Designing a minibinder against a Pseudonocardia DUF6932 protein

The binder covered a mostly helical surface of a DUF6932 family protein from Pseudonocardia, where leucine, valine, alanine and tryptophan side chains lay among charged ones. The binder itself was a 68-residue minibinder that met this surface with its first and third helices. Every structure and outcome described here was computed, and none was measured.

Target sequence: MLPELVVSEDDEQQFVLPWSEEPWPATWQEVERTFGTTDHRRSLLSLASSRLFELQAAGIPIYAAWINGSFVTAREHPNDIDVVVLIDGDRSAASREATGLSPAAWLDATHVLRNARYERGGTAADHRSDFRFVTFYAEEARWTATAQDELDHWFTVWSRLEVGPRDRSGRGKMVEDAKGFVEVRW

Starting binder: NIDEEFFKIEDYFEKLLYELIEKYSSVEEVTTSFIEQAEKKFPKQANTPAYKFLIRIFRALIAIRMNR

Folding the sequences together gives this model.
């Protein structure tokens, strides 16, 4: 269940999810209710949900999706929606083996669906979603190390808040452990 | 090597997709033409699990690309 957005302790002009040791669990309905408050926000959410639907229809088993960026803040007009898709590698293994493809070939095919902000034939509007993928294997010792490292990376990056005026490179100060983000399972 | 054959099919599918999305304006038209031309190009491979997986991937990509 999503908490109320709060004024950031690090930037009083920003309303954010409070920081948590784990991403905030939510259903798509809760995300729609909380963040789908304008036509613009509903269009971003529709883009993300339809892409997640197409991934599942293609047979890619999704464990969860992590949602971040200005979309999960009170910003009236977020530019895009940032998504990390957590692919269940164990459920993928049987499907992959049935195809006869090596892990590399199988992964390459699924990456065709990777976020293509600049897909051939795409427009500037295609920048509205930024999909990344993490695959993990619960039943392998390699999974526990590799998946944990990848999850820790995204958790760390997405708990940061950019505050203050930007420097010459266009970057603001990054404050660690300053906000939360969302995890959706369905 | 099955991977090399698969990558050749994937490369053809990618080129075909880009051609068709410029030619047609609807998901249905692109998808129908894509499947038809793909089966004509690779008739021996069309019933293999790897080919069918790749078809599902590209059907999803068509839907995503045209729902911009």
């Amino acid at each position: 269940m999503l908490p109320e957005l709060v004024v950031s302790e690090d930037d009083e002009q920003q309303f954010v999810l409070p920081w948590s040791e784990e991403p905030w669990p939510a259903t798509w309905q809760e995300v729609e209710r909380t963040f789908g408050t304008t036509d613009h926000r509903r269009s971003l959410l529709s883009l993300a949900s339809s892409r997640l639907f197409e991934l599942q229809a293609a047979g890619i088993p999704i464990y969860a999706a992590w949602i971040n960026g200005s979309f999960v803040t009170a910003r009236e007009h977020p530019n895009d929606i940032d998504v990390v898709v957590l692919i269940d590698g164990d459920r993928s293994a049987a499907s992959r083996e049935a195809t006869g493809l090596s892990p590399a070939a199988w992964l390459d095919a699924t990456h065709v669906l990777r976020n293509a902000r600049y897909e051939r034939g795409g427009t500037a509007a295609d920048h509205r979603s930024d999909f990344r993928f993490v695959t993990f294997y619960a039943e392998e010792a390699r999974w526990t190390a590799t998946a944990q490292d990848e999850l820790d990376h995204w958790f760390t990056v997405w708990s940061r808040l950019e505050v203050g005026p930007r420097d010459r490179s266009g970057r603001g100060k990054m404050v660690e452990d300053a906000k939360g983000f969302v995890e959706v399972r369905w | 090597n099955i991977d090399e054959e698969f990558f050749k099919i994937e490369d053809y599918f990618e080129k075909l997709l880009y051609e068709l999305i410029e030619k047609y304006s609807s998901v249905e038209e692109v998808t129908t033409s894509f499947i038809e031309q793909a089966e004509k190009k690779f008739p021996k491979q069309a019933n293999t699990p790897a080919y069918k997986f790749l078809i599902r991937i590209f059907r999803a990509l068509i839907a995503i690309r045209m729902n911009r």

Each variant was built on the running best and compared with it. All changes were made in the binder, and each contact below names the binder's residue first and the target's second.

The first variant combined A50N, F53L, R56A and A63V. Ala50 had rested on Leu101, and Phe53 on Thr99, Leu101, Trp106 and Ala109. Arg56 had hydrogen-bonded to the backbone of the target's Ala58, while Ala63 had grazed Glu54. The variant ranked far lower, with no reliable placement on the target. It may have given up nonpolar packing and a hydrogen bond at once.

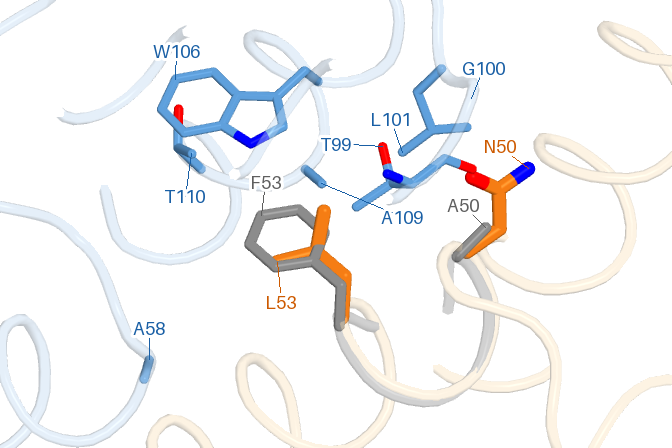
F53L and A50N laid onto the starting pose near Thr99, Leu101 and Trp106, with old side chains gray, new ones orange and target residues blue. These views use one predicted model apiece and draw its polar contacts as dashes; the description keeps to bonds found in a majority of the models.

Next came E10N, A50D, L54A and I64R. Glu10 had sat near the like-charged Asp108, Ala50 on Leu101, Leu54 at the edge of Ala109, and Ile64 against Arg51 and Glu54. This set also ranked far lower and had no dependable pose. Putting charges at two packing positions was a plausible cause.

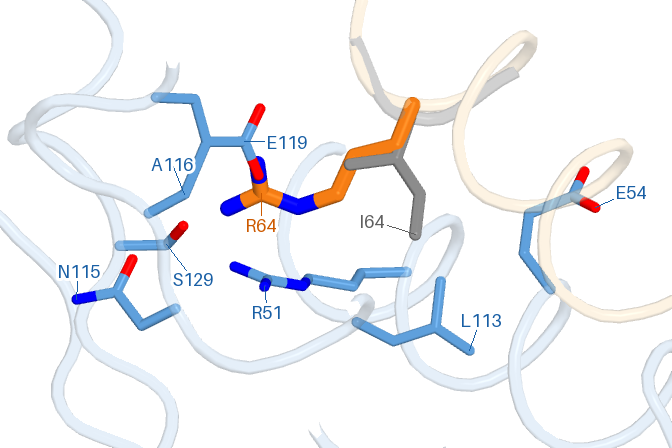
I64R laid onto the starting pose near the target's Arg51 and Glu54.

D3Y replaced an aspartate that hydrogen-bonded to Ser102, and I64D replaced the isoleucine lying on Arg51 and Glu54. The pair ranked far lower, its position uncertain. With both charges now tried at 64, that site seemed to prefer a nonpolar side chain, though neither had been tested alone.

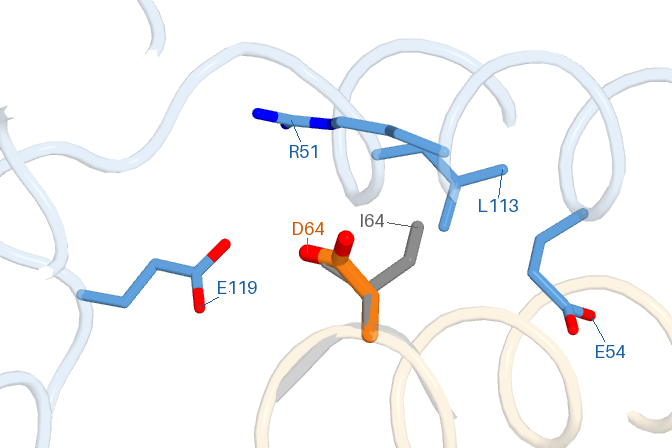
I64D laid onto the starting pose beside the target's Arg51 and Glu54.

F7V and I57K followed, where Phe7 had covered Ala105 and Asp108, and Ile57 had met Val112 and Leu113. The result ranked far lower and could not be placed with confidence. Valine reaches less far than phenylalanine, and lysine would probably have buried a charge against nonpolar residues.

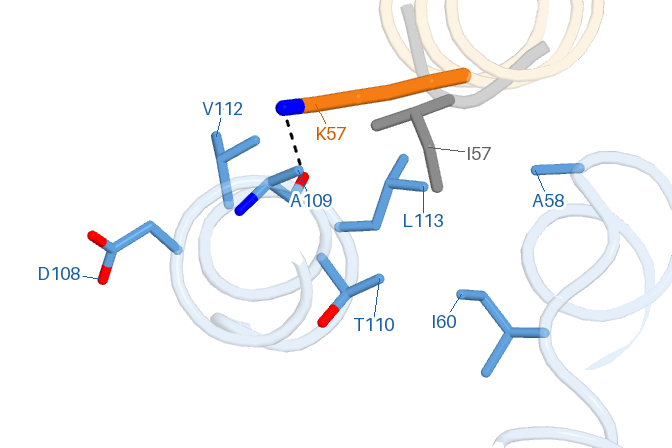
I57K near the target's Ala109, Val112 and Leu113.

E14K and N67F altered two residues that had made no steady contact with the target. This variant ranked higher and became the running best. Phe67, in the binder's terminal loop, lay against Ser46, Leu47 and Ser50, whereas Lys14 only brushed Val112. The ring's new packing looked like the likelier contributor, but both changes were carried forward.

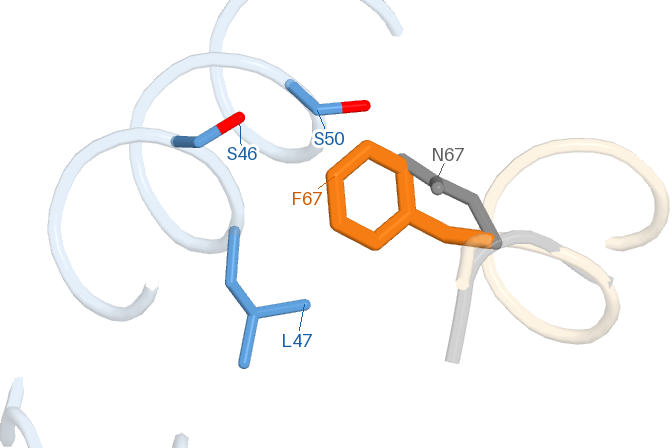
N67F beside the target's Ser46, Leu47 and Ser50.

F6L shortened a side chain resting on Leu101 and Ala109, and R56G removed the one bonded to the backbone of the target's Ala58. Together they ranked far lower, leaving no trustworthy pose. Beyond the contacts at risk, glycine tends to destabilize a helix.

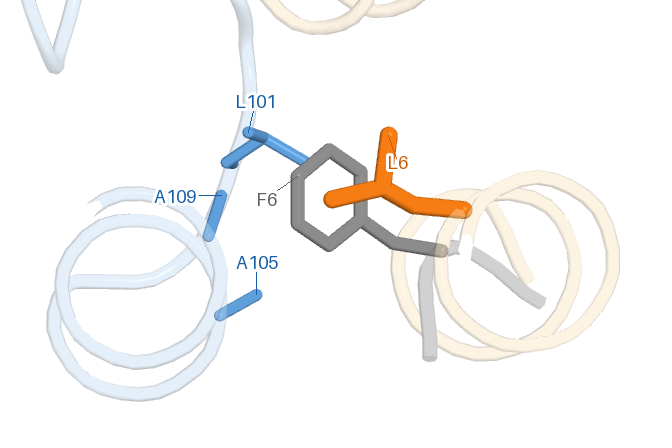
F6L near the target's Leu101, Ala105 and Ala109.

F6Y added a hydroxyl to that same ring on Leu101 and Ala109, while A60V enlarged an alanine facing Glu54 and Leu113. The variant ranked lower. Tyr6 kept only Leu101. Val60 retained its partners, but Arg56 moved its hydrogen bond to the target's Ala57, and Ala63 and Ile64 lost Glu54. The extra bulk may have nudged the helix aside.

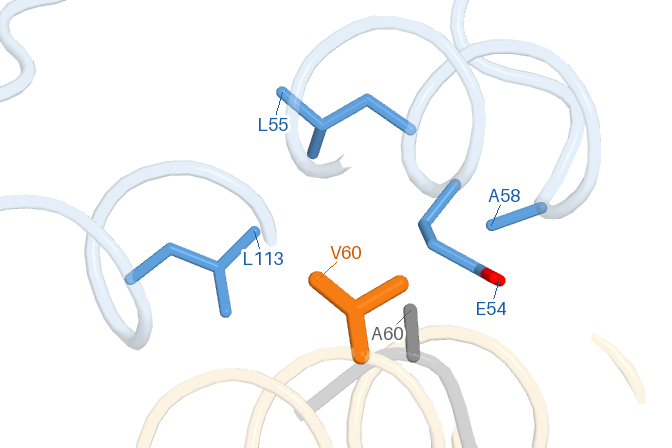
A60V among the target's Glu54, Leu55 and Leu113.

Another variant carried F58L, L61I, A63L and R68H. Phe58 had touched Val112, Leu61 both Val112 and Leu113, and Ala63 Glu54, while Arg68 had no regular partner. It ranked lower than the running best. Leu58 hardly reached Val112, Ile61 lost Leu113, and Leu63 met the target's Ser50 instead of Glu54. Despite some new contacts elsewhere, thinner coverage of the nonpolar center probably mattered.

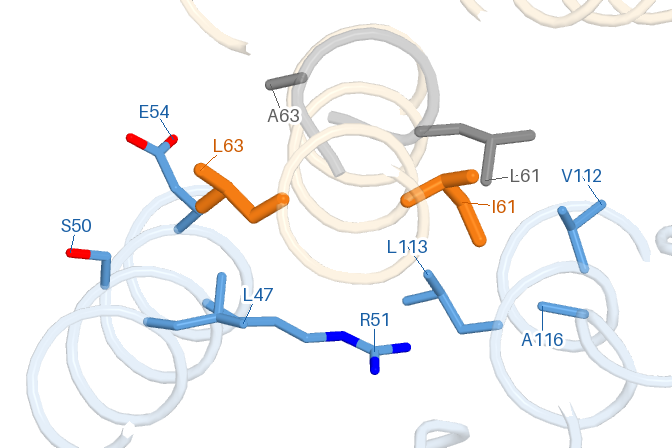
L61I and A63L near the target's Ser50, Glu54, Val112 and Leu113.

F6L returned alongside Y18F, E22S and I57F. Phe6 had lain on Leu101 and Ala109, Tyr18 on Tyr118 and Arg120, and Ile57 among the target's Ile60, Ala109, Val112 and Leu113. Glu22 had been free of the target. The combination ranked far lower, without a settled pose. A ring at 57 may have been too large for that enclosed spot.

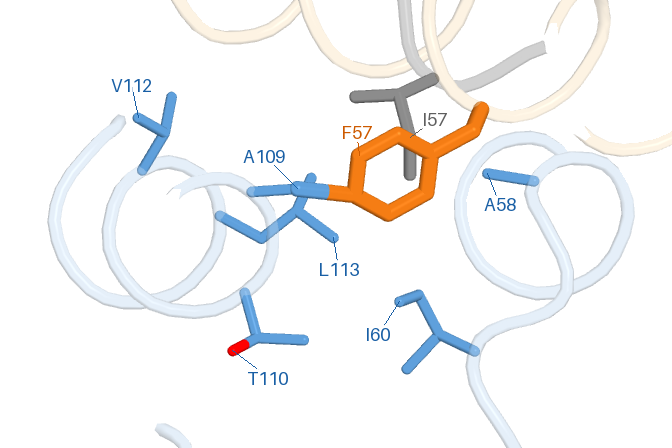
I57F among the target's Ile60, Ala109, Val112 and Leu113.

A50K and R68E changed the alanine on Leu101 and a terminal arginine with no steady contact. The design ranked far lower and lacked a reliable placement. Asparagine, aspartate and lysine at 50 had all accompanied this outcome, suggesting a need for something small and nonpolar there.

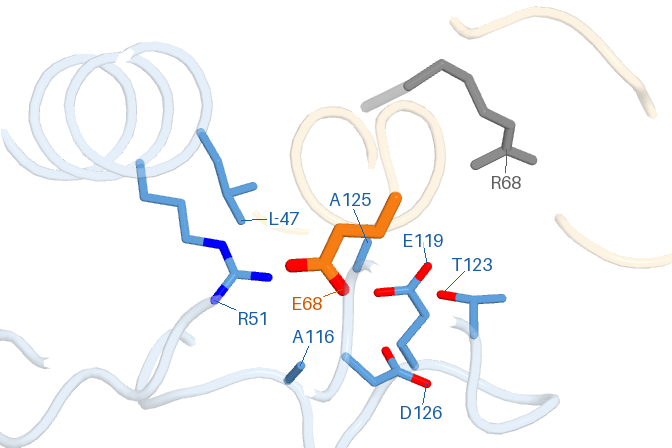
R68E laid onto the earlier design's pose near the target's Arg51, Glu119 and Asp126.

F53M, A63S and F67H were tried together. Phe53 had packed against Thr99, Leu101 and Trp106, Ala63 against Glu54, and Phe67 against Ser46, Leu47 and Ser50. This variant ranked far lower, with its pose unresolved. Flexible methionine and polar histidine were probably poor substitutes for the two phenyl rings.

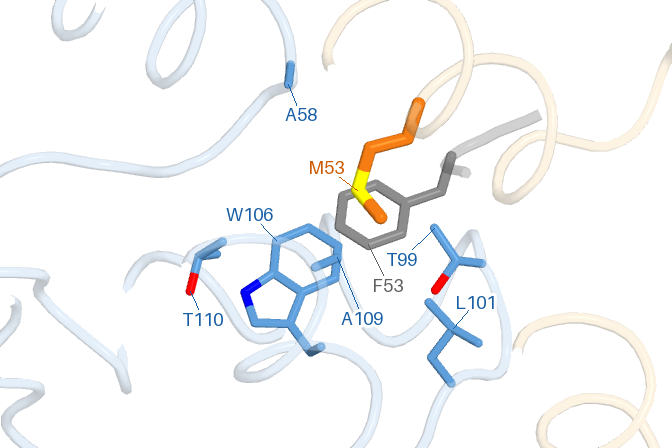
F53M beside the target's Thr99, Leu101 and Trp106.

I57L and A63V were conservative changes, to the isoleucine among the target's Ile60, Ala109, Val112 and Leu113, and to the alanine on Glu54. They ranked lower. Val63 still touched Glu54, but Leu57 missed Val112 and the binder's Ala60 lost Leu113. Leucine and isoleucine differ only in branching, so shape appeared to count here.

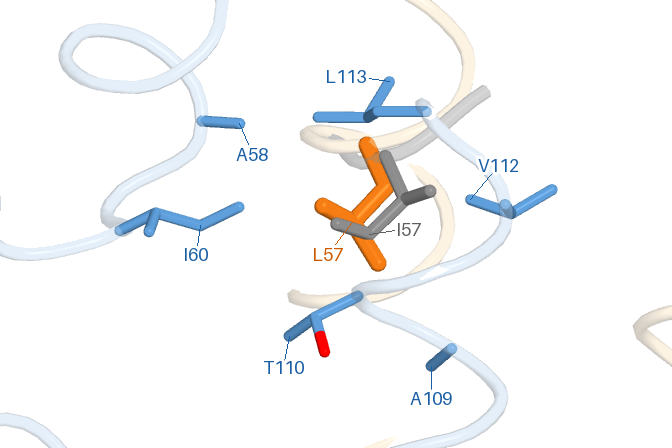
I57L near the target's Ile60, Val112 and Leu113.

F53A, L61A and R65S trimmed three side chains. Phe53 had covered Thr99, Leu101 and Trp106, Leu61 had covered Val112 and Leu113, and Arg65 by then only skimmed Glu119 and Arg120. The variant ranked far lower, and no convincing pose emerged. The alanines presumably left gaps over both nonpolar patches.

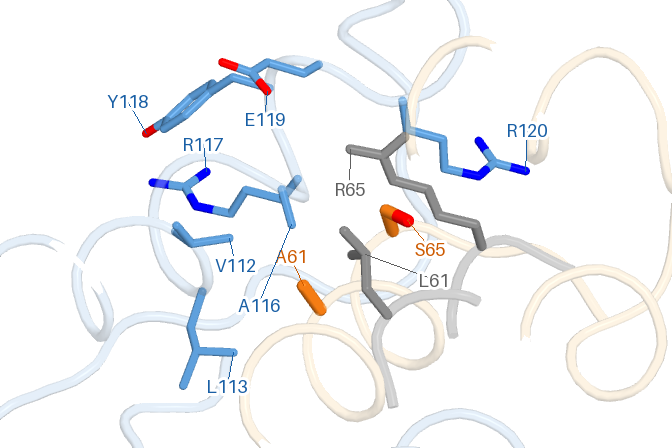
R65S and L61A near the target's Val112, Leu113, Glu119 and Arg120.

E10L, T32N, S33T and R65L came next. Glu10 had been close to Asp108 and Arg65 loosely against Glu119 and Arg120, while Thr32 and Ser33 had no steady contact. The set ranked higher, and all four changes entered the running best. Leu10 packed against Asp108, and Leu65 against Ala116 and Arg120. Removing a charge repulsion and adding nonpolar contact were likely benefits, although their shares could not be separated.

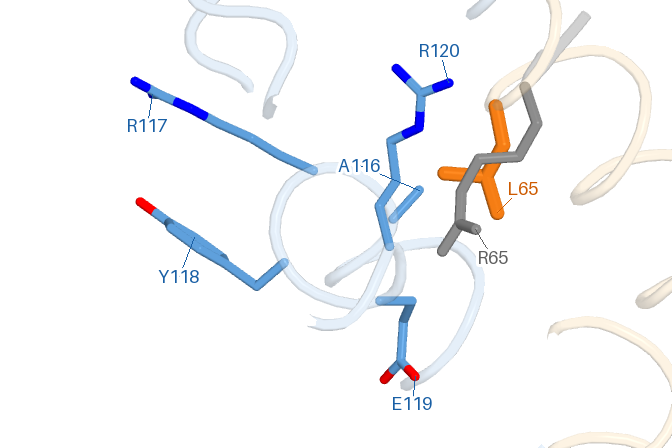
R65L beside the target's Ala116, Glu119 and Arg120.

L17A and Q37E changed residues that did not engage the target, and A63H changed the alanine on Glu54. Ranking higher, this variant took over as the running best. His63 still lay on Glu54, and elsewhere Leu10 gained Ala109 and Ile57 touched Val112. Histidine may suit an acidic neighbor, but the contacts did not clearly explain the gain.

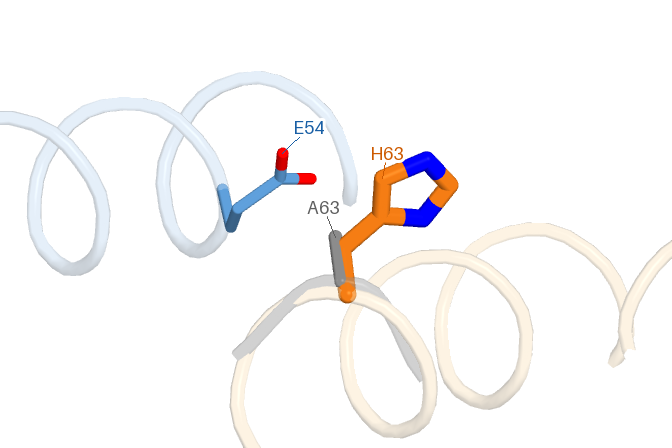
A63H next to the target's Glu54.

I21F, P49S, F58M and F67L altered residues spread across the interface. Ile21 had touched Arg120, Pro49 Thr99, Phe58 Val112, and Phe67 the patch of Ser46, Leu47 and Ser50. The outcome was a far lower ranking. Phe21 kept Arg120, but Ser49 made only glancing contact, Met58 had no steady partner and Leu67 lost Ser46. Several small losses of packing probably added up.

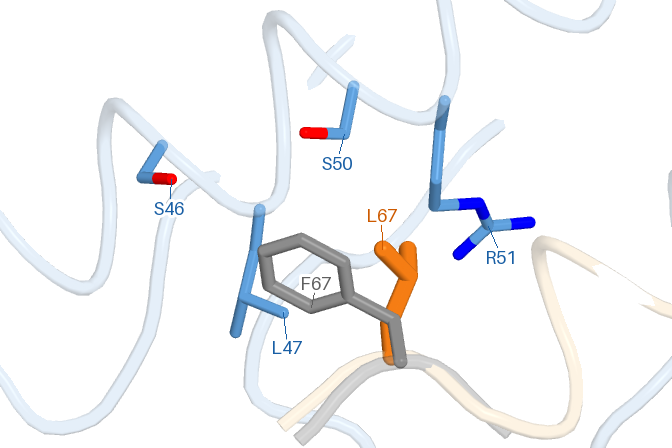
F67L near the target's Ser46, Leu47 and Ser50.

R56Y replaced the arginine bonded to the backbone of the target's Ala58, and L65Q the leucine on Ala116. This pair ranked far lower. Tyr56 packed on the target's Ala57 and Ala58 without that bond, while Gln65 hydrogen-bonded to the backbone of Ala116. Further hydrogen bonds appeared, but Leu10 lost Ala109, Ile57 lost Thr110 and Leu61 lost Leu113. The new polar contacts apparently did not make up for these losses.

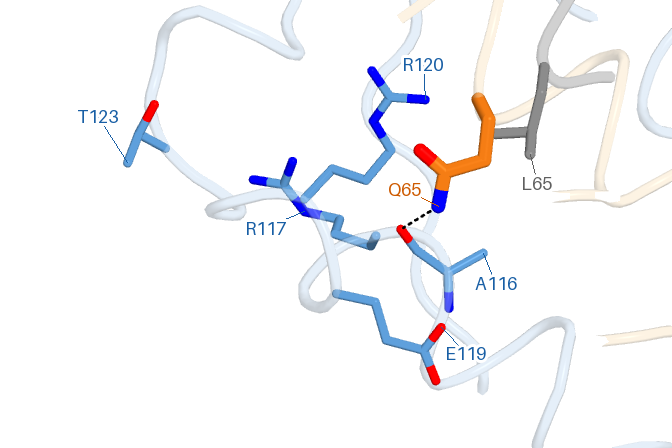
L65Q beside the target's Ala116 and Arg120.

I2K and Y51F, at positions with no steady contact, were combined with F53L and R56N. Phe53 had lain on Thr99, Leu101 and Trp106, and Arg56 had bonded to the target's Ala58. The variant ranked lower. Leu53 lost Leu101 and Asn56 scarcely reached Ala58, so both replacements seemed too small to do their predecessors' work.

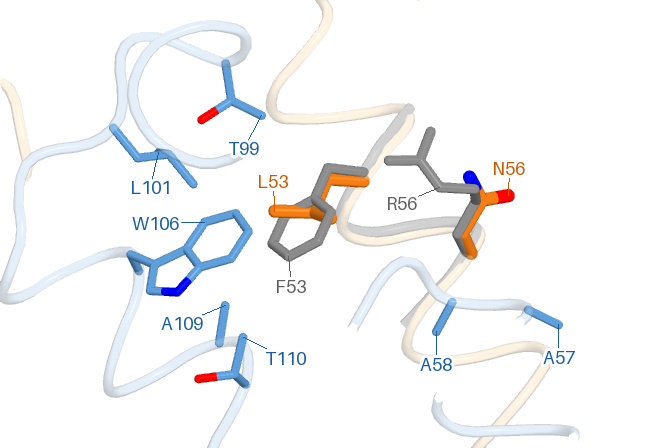
F53L and R56N near the target's Ala58, Thr99, Leu101 and Trp106.

The best design overall was the one that added L17A, Q37E and A63H to the earlier E14K, N67F, E10L, T32N, S33T and R65L. It ranked far higher than the start, and its interface was predicted with confidence.

Final binder: NIDEEFFKILDYFKKLAYELIEKYSSVEEVTNTFIEEAEKKFPKQANTPAYKFLIRIFRALIHILMFR

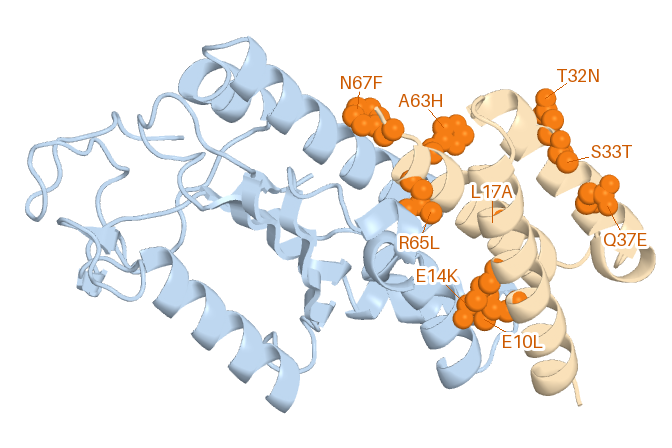
The final complex, with the target pale blue, the binder pale orange and side chains that differ from the start as orange spheres.

Because changes always came in groups, the preferences at single positions remained inferences. The predictions favored a closely fitted nonpolar center, with the binder's Phe6 and Phe53 around the target's Leu101, a small Ala50 beside them, and Phe7 on Ala105. They favored Ile57, Phe58 and Leu61 over the target's Val112 and Leu113, with alanine at binder position 60 and isoleucine at 64. The polar contacts worth keeping appeared to be Arg56 to the backbone of the target's Ala58 and, less certainly, Asp3 to Ser102.

At the edges, the predictions favored Leu10 against Asp108, His63 against Glu54, Leu65 on Ala116 and Phe67 on Ser46, Leu47 and Ser50. They argued against charges at binder positions 50, 57 and 64, against smaller side chains at 6, 53, 56, 58 and 67, and against assuming that one nonpolar residue could stand in for another in the center.